Scientist: How does a small protein cover exposed aromatic rings while also satisfying the acids, amides and hydroxyls around them? That is the problem at this site on an ester cyclase from Streptomycetaceae bacterium NBC_01309.

The target sequence is: MHEFPTENFDLLTRHQTAENAHDLDATLTTLAEDCVFHDLASGRRWDGHAGATEYYQTWWAAFDHQVASERLHFASPHIVIAETRWVGRHVGKYWGIAPTGRAIDVPVVIFVTFRDGLMAEERFSWDRASLLAQLDCSPGFWGQR

The starting minibinder is: MNYKGLTREQMIAEVERKAKQIGDPEKRREYIDHRITALDLFPGVDSEFFMRNADDLLKKYLQ

The two are predicted to dock like this:
Amino acid sequence: MHEFPTENFDLLTRHQTAENAHDLDATLTTLAEDCVFHDLASGRRWDGHAGATEYYQTWWAAFDHQVASERLHFASPHIVIAETRWVGRHVGKYWGIAPTGRAIDVPVVIFVTFRDGLMAEERFSWDRASLLAQLDCSPGFWGQR
Amino acid sequence: MNYKGLTREQMIAEVERKAKQIGDPEKRREYIDHRITALDLFPGVDSEFFMRNADDLLKKYLQ
């Protein structure tokens, strides 16, 4: 059985460091030019560095968030499945919802594929309704000022 | 060398101990910092996996 390569774990470390800094240029250096981001909850797909750029800029405009990887499952030398939490605040427009300032804490399962020393694919599985519920349930909170 | 069930503090101590093999103090600091960053990003990482990867990475610093 081939163990998960050190270079892929190092790459994942560099990628998540850049991603949590919201550093687009550094994040892109870890991604294959033909990378794919696939949101399994919505069916949305982003291709290449241009697609990844759109993906990150959309998310970072709406949420000031960090990703924590609670558990890693090494499915093969080229695939890791990360149980993550996306933690932060709703600071910009998302799905027509004006920024609420609410805290978010969303579990997201991410399937990451590595190829030729770069990240080639991220597929994320998550409950979009849970995020929307975190954004819509604030009337009593906001009324306390 | 039993890497099973190590705490974060135990893993850092072992990384620091092994990093003494790196003669160049700047490379030693880089190796240690990179390993600590990985533990901060992946707090649930299996200690045996982390330590084996730390050993593999160390070989690259010793060439």

Colleague: Every structure and binding effect we discuss is a computational prediction, not a measurement. At the start, binder A38, F42 and F49 gather around target F9, and binder L41 lies against target T13 and Q16. Binder H34 hydrogen-bonds to target D10, and binder N53 and D56 to target T6. Each mutant is made from, and compared with, the working design, meaning the best binder so far.

Scientist: What does L41N do, in helix 2?

Colleague: Predicted affinity is higher. Leucine rests on target T13 and Q16, with a backbone hydrogen bond to S69. Asparagine instead hydrogen-bonds to target Q16 and T17, so an amide seems to suit this polar edge. The mutant becomes the working design.

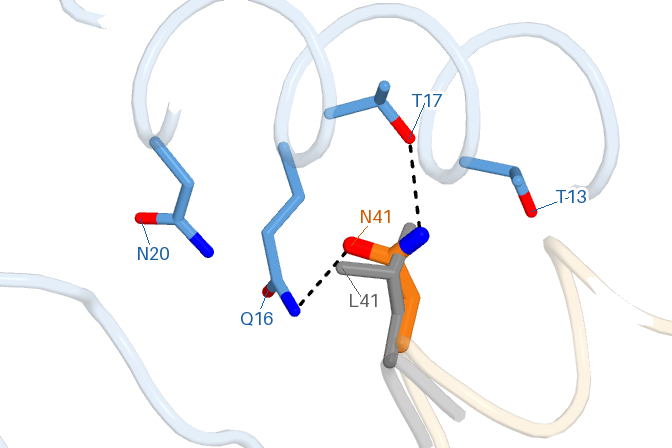
L41N, with the old side chain gray, the new one orange, and target T13, Q16, T17 and N20 blue. Throughout, dashed lines are the polar contacts of just the one model drawn; the text goes by what most predictions agree on, which may be fewer bonds.

Scientist: And A38G, in the same helix?

Colleague: It is predicted to bind much more weakly. The alanine methyl sits against target F9, and with glycine no reliable binding arrangement emerges. Glycine may both leave a gap and loosen the helix. Alanine stays.

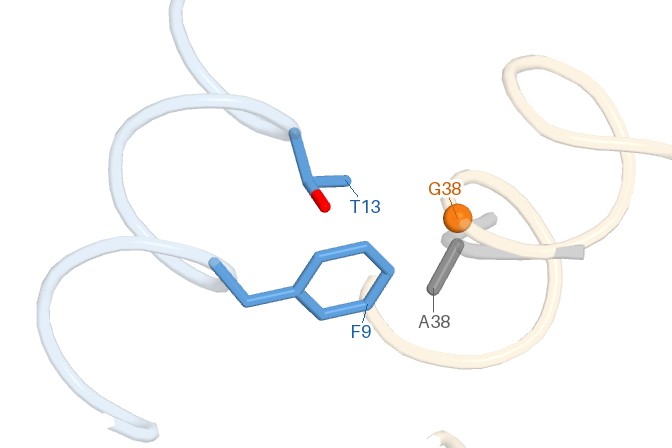
A38G, with target F9 and T13.

Scientist: What about A38K?

Colleague: Computed binding goes down sharply, and again the binder cannot be placed with confidence. A long, charged side chain probably cannot fit where alanine meets target F9. Together, these mutants suggest a space sized for a methyl group, and A38 is kept.

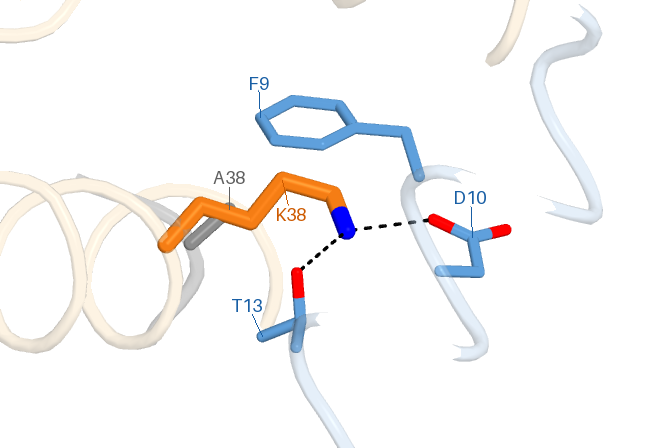
A38K, with target F9, D10 and T13.

Scientist: How does E30Q/N41L/F42W fare, across helix 2 and the following loop?

Colleague: Predicted affinity is far lower, so it is set aside. Position 30 has no steady target contact either way. Leucine 41 gives up the hydrogen bonds to target Q16 and T17. Tryptophan 42 keeps most of phenylalanine's neighbours and hydrogen-bonds to target T13, though its bulk may fit less well. Undoing L41N probably contributes, but the mutations cannot be separated here.

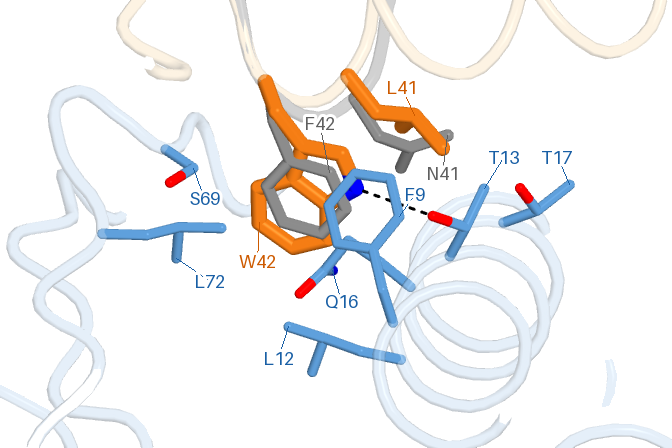
N41L/F42W, with target F9, L12, T13, Q16, T17, S69 and L72.

Scientist: In helix 3, what happens with F49Y?

Colleague: It is predicted to strengthen binding. The ring still lies against target F4, F9 and F74, and the residue now also touches target E3 and hydrogen-bonds to the backbone of F4. The hydroxyl appears to add a polar anchor without sacrificing aromatic packing. Y49 joins the working design.

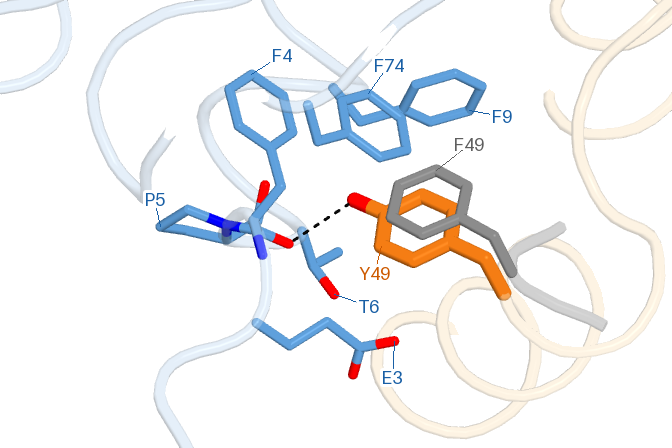
F49Y, with target E3, F4, P5, T6, F9 and F74.

Scientist: And Y49T?

Colleague: Computed binding falls steeply, with no trustworthy model of the complex. Threonine has a hydroxyl too, but is probably too short to reach the backbone of target F4 or cover the aromatic cluster as tyrosine does. Tyrosine remains.

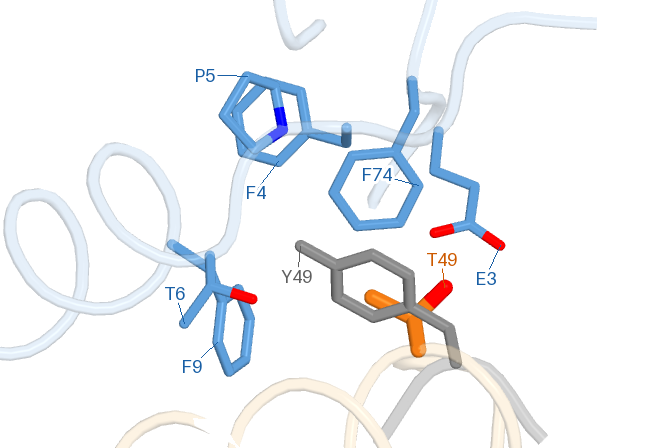
Y49T, with target E3, F4, P5, T6, F9 and F74.

Scientist: What does G44L do, in the loop before helix 3?

Colleague: Predicted affinity is about the same. Glycine only grazes target E70, whereas leucine rests against it. A hydrocarbon beside a charged side chain may gain little from the added contact. The working design keeps glycine.

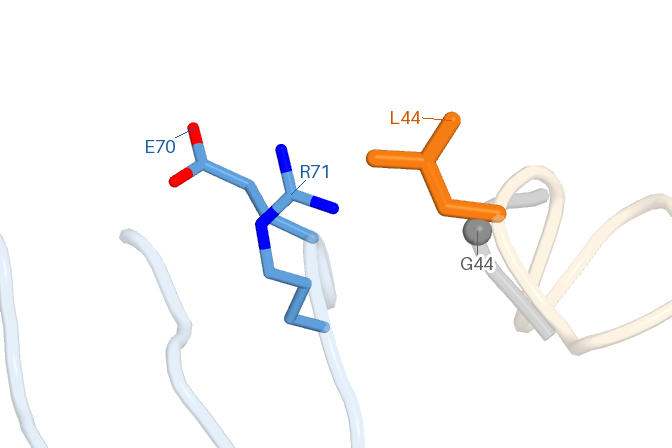
G44L, with target E70 and R71.

Scientist: How about R52N, in helix 3?

Colleague: The mutant is predicted to bind more weakly. Arginine forms a salt bridge with target E3, while the shorter asparagine finds no lasting partner. Losing touch with the target may be the cost, though that does not show that the charge itself is needed. R52 stays.

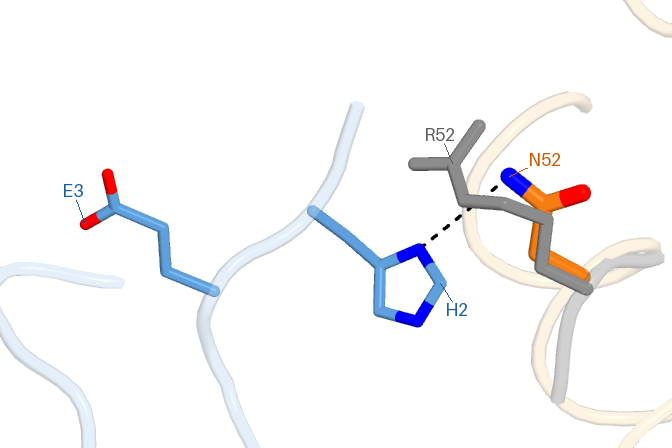
R52N, with target H2 and E3.

Scientist: What comes of Y49K?

Colleague: Predicted affinity is much lower, and the binder's placement becomes uncertain. Lysine has length, but replaces the ring lying on target F4, F9 and F74 with a flexible chain whose charge is probably costly to bury. Y49 is retained.

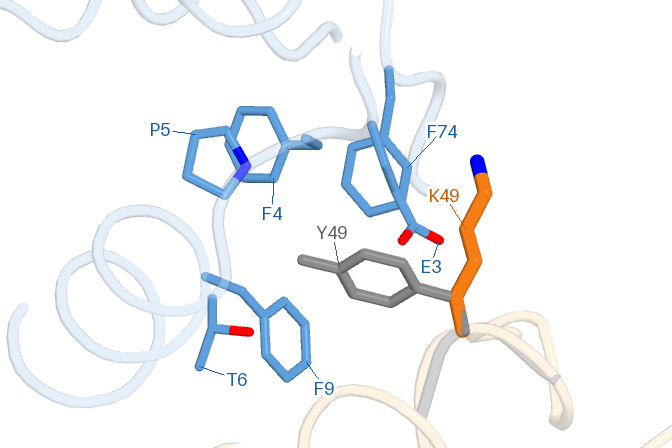
Y49K laid onto the earlier design's pose, with target E3, F4, P5, T6, F9 and F74.

Scientist: And P43L/R52A/D56S, spanning the loop and helix 3?

Colleague: The combination is predicted to weaken binding greatly, and is dropped. In the working design, P43 brushes target S69, R52 pairs with target E3, and D56 hydrogen-bonds to target T6. The mutant gives no dependable complex to inspect. Lost polar contacts and a looser loop could both matter, but no single mutation can be blamed.

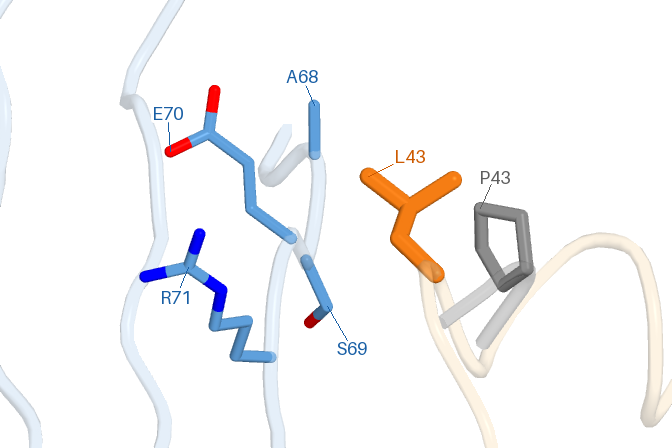
P43L laid onto the earlier design's pose, with target A68, S69, E70 and R71.

Scientist: What about N53F, in helix 3?

Colleague: Computed binding goes up. Asparagine hydrogen-bonds to target T6 and touches T6 and F9. Phenylalanine gives up that bond but also reaches target F4 and F74. Its neighbours adjust: binder V45 meets target F74 and binder F50 meets target F9, while binder Y49 loses its hold on target F4 and F9. Covering the aromatic cluster this way apparently outweighs those losses, and F53 is carried forward.

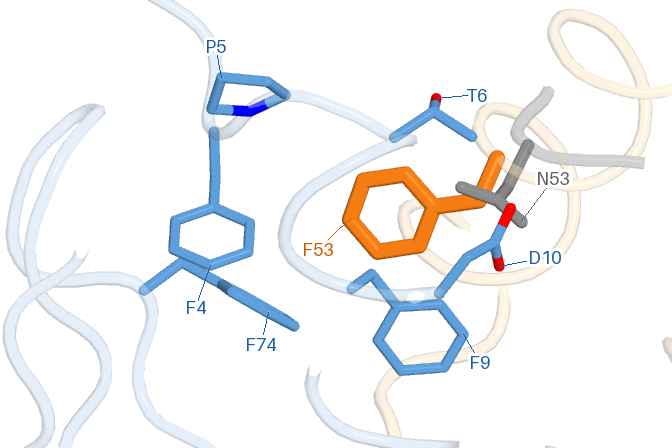
N53F, with target F4, P5, T6, F9, D10 and F74.

Scientist: What does G23P do, in the loop after helix 1?

Colleague: It is predicted to bind far more weakly, with no convincing bound arrangement. G23 has no steady contact with the target, so contacts do not explain this. Proline may forbid a backbone turn that the fold needs. Glycine stays.

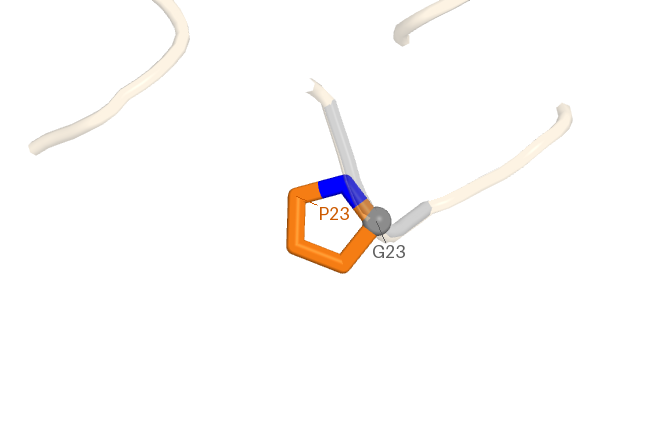
G23P laid onto the earlier design's pose, with no target residue close enough to draw.

Scientist: And F53M?

Colleague: Predicted affinity drops a long way. Methionine still touches target T6 and F9 but no longer F4 or F74, and binder D56 stops resting against target T6. Hydrophobicity alone seems insufficient, and a broad, rigid ring may span this surface better. The working design keeps F53.

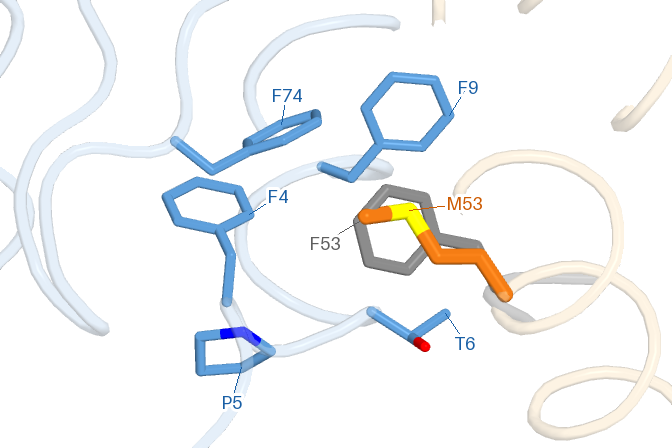
F53M, with target F4, P5, T6, F9 and F74.

Scientist: How does Y49V fare?

Colleague: Computed binding goes down, so tyrosine stays. Both residues touch target F74 in this background, and the differences lie elsewhere. Binder V45 leaves target F9 and binder D56 loses its hydrogen bond to target T6, while binder F53 gains a backbone hydrogen bond with that threonine and binder K60 meets target E7. The smaller side chain may let the helix shift. The loss is milder than with the similarly sized threonine, perhaps because valine is nonpolar or because F53 now shares the aromatic cluster.

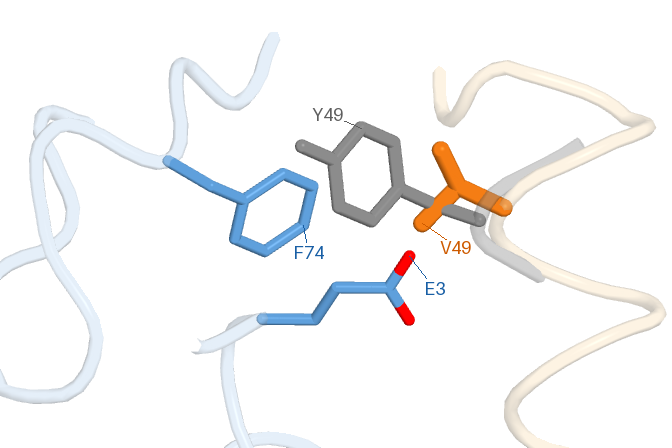
Y49V, with target E3 and F74.

Scientist: What about K18L, in helix 1?

Colleague: Predicted binding is essentially unchanged. Neither residue makes lasting contact with the target, which probably explains why removing the charge matters so little. The mutation is not carried forward.

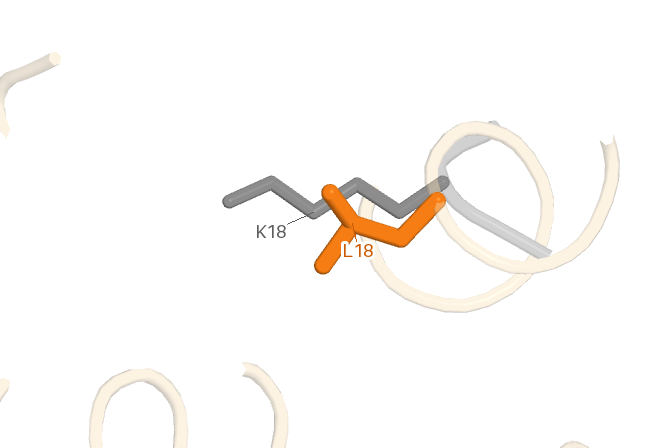
K18L, with no target residue close enough to draw.

Scientist: And R35L/T37I/M51I, across helices 2 and 3?

Colleague: This mutant is predicted to bind more tightly, and becomes the working design. The mutated residues' own contacts do not explain why. Position 35 loses a salt bridge with target D10, position 37 still only skims target T13 and T17, and position 51 has no steady partner. Elsewhere, binder H34 regains its hydrogen bond to target D10, and binder Y49 again lies against target F4 and bonds to its backbone. Binder V45, F50 and F53 lose contact with target F74, F9 and F4, respectively. The helices may settle differently, but the credit belongs to the set.

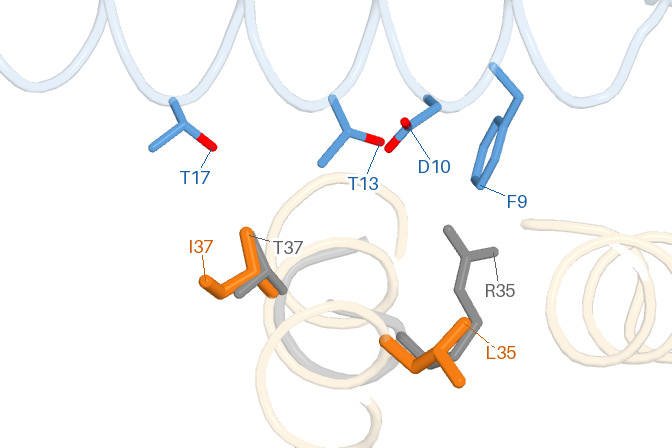
R35L/T37I, with target F9, D10, T13 and T17.

Scientist: What does the charge reversal R52E do?

Colleague: Predicted affinity holds about level. The salt bridge with target E3 disappears, and glutamate lies against target T6 instead. Unlike asparagine earlier, it keeps a contact, which may compensate, although the background has also changed. Positive charge seems dispensable here, but the working design retains R52.

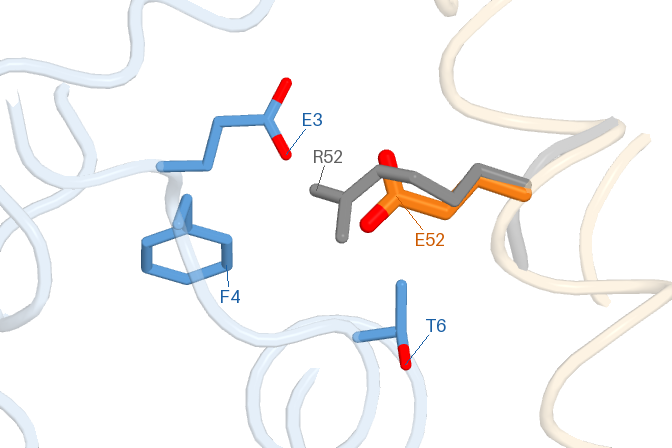
R52E, with target E3, F4 and T6.

Scientist: How about F42L/Y49H/R52W, in the loop and helix 3?

Colleague: Computed binding is much weaker, and none of these is kept. Leucine 42 retains phenylalanine's contacts except target S69. Histidine 49 still touches target F74 but trades F4, P5, T6 and F9 for M1, and tryptophan 52 exchanges target E3 for H2. Binder N41 also loses its hydrogen bonding to target Q16. New contacts, including a backbone hydrogen bond between binder G44 and target S69, apparently fail to compensate. Poorer coverage of the aromatic cluster is plausible, but each mutation's share is unknown.

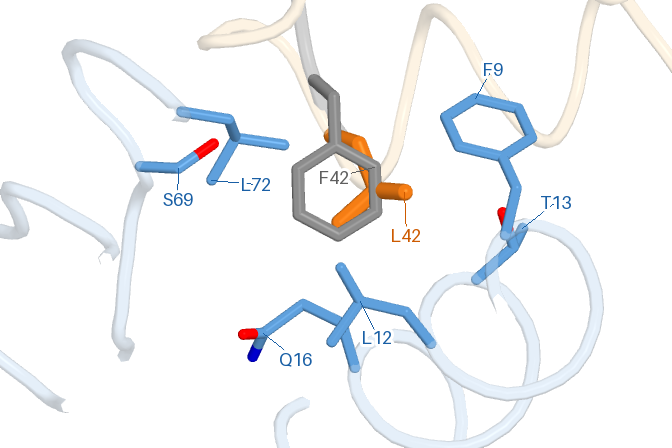
F42L, with target F9, L12, T13, Q16, S69 and L72.

Scientist: Which design is best overall?

Colleague: The one carrying R35L/T37I/L41N/F49Y/M51I/N53F. Its predicted affinity is far higher than the starting design's, and its interface is modelled with confidence.

Its sequence is: MNYKGLTREQMIAEVERKAKQIGDPEKRREYIDHLIIALDNFPGVDSEYFIRFADDLLKKYLQ

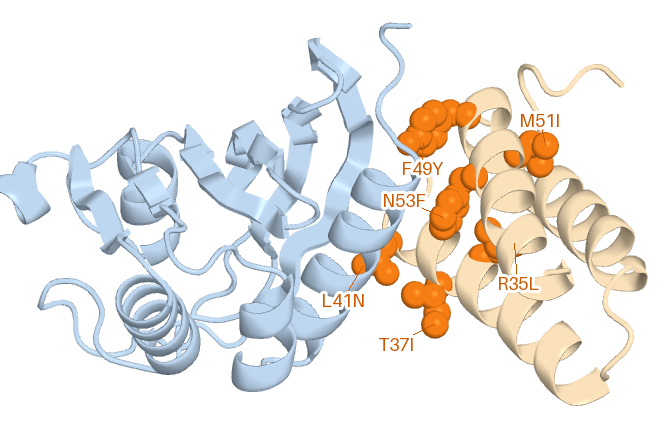
The whole final complex, with the target pale blue, the binder pale orange, and side chains that differ from the start as orange spheres.

Scientist: So what does this target want from a binder?

Colleague: The predictions favor a nonpolar centre around target F9, made of a small alanine at binder position 38, valine at 45, and aromatic rings at 42, 49 and 53. Tyrosine at 49 adds hydrogen bonds to the backbone of target F4 and P5, and phenylalanine suits 53 better than asparagine or methionine. The case for binder F42 is less direct, since it changes only alongside other mutations.

Around that centre they favor polar partners, most clearly an amide at 41 for target Q16 and T17. The best design also pairs H34 with target D10, D56 with target T6, and R52 with target E3, though glutamate serves about as well at 52. The predictions argue against glycine or lysine at 38, short or charged residues at 49, asparagine at 52, and proline at 23, even though that loop lies away from the interface.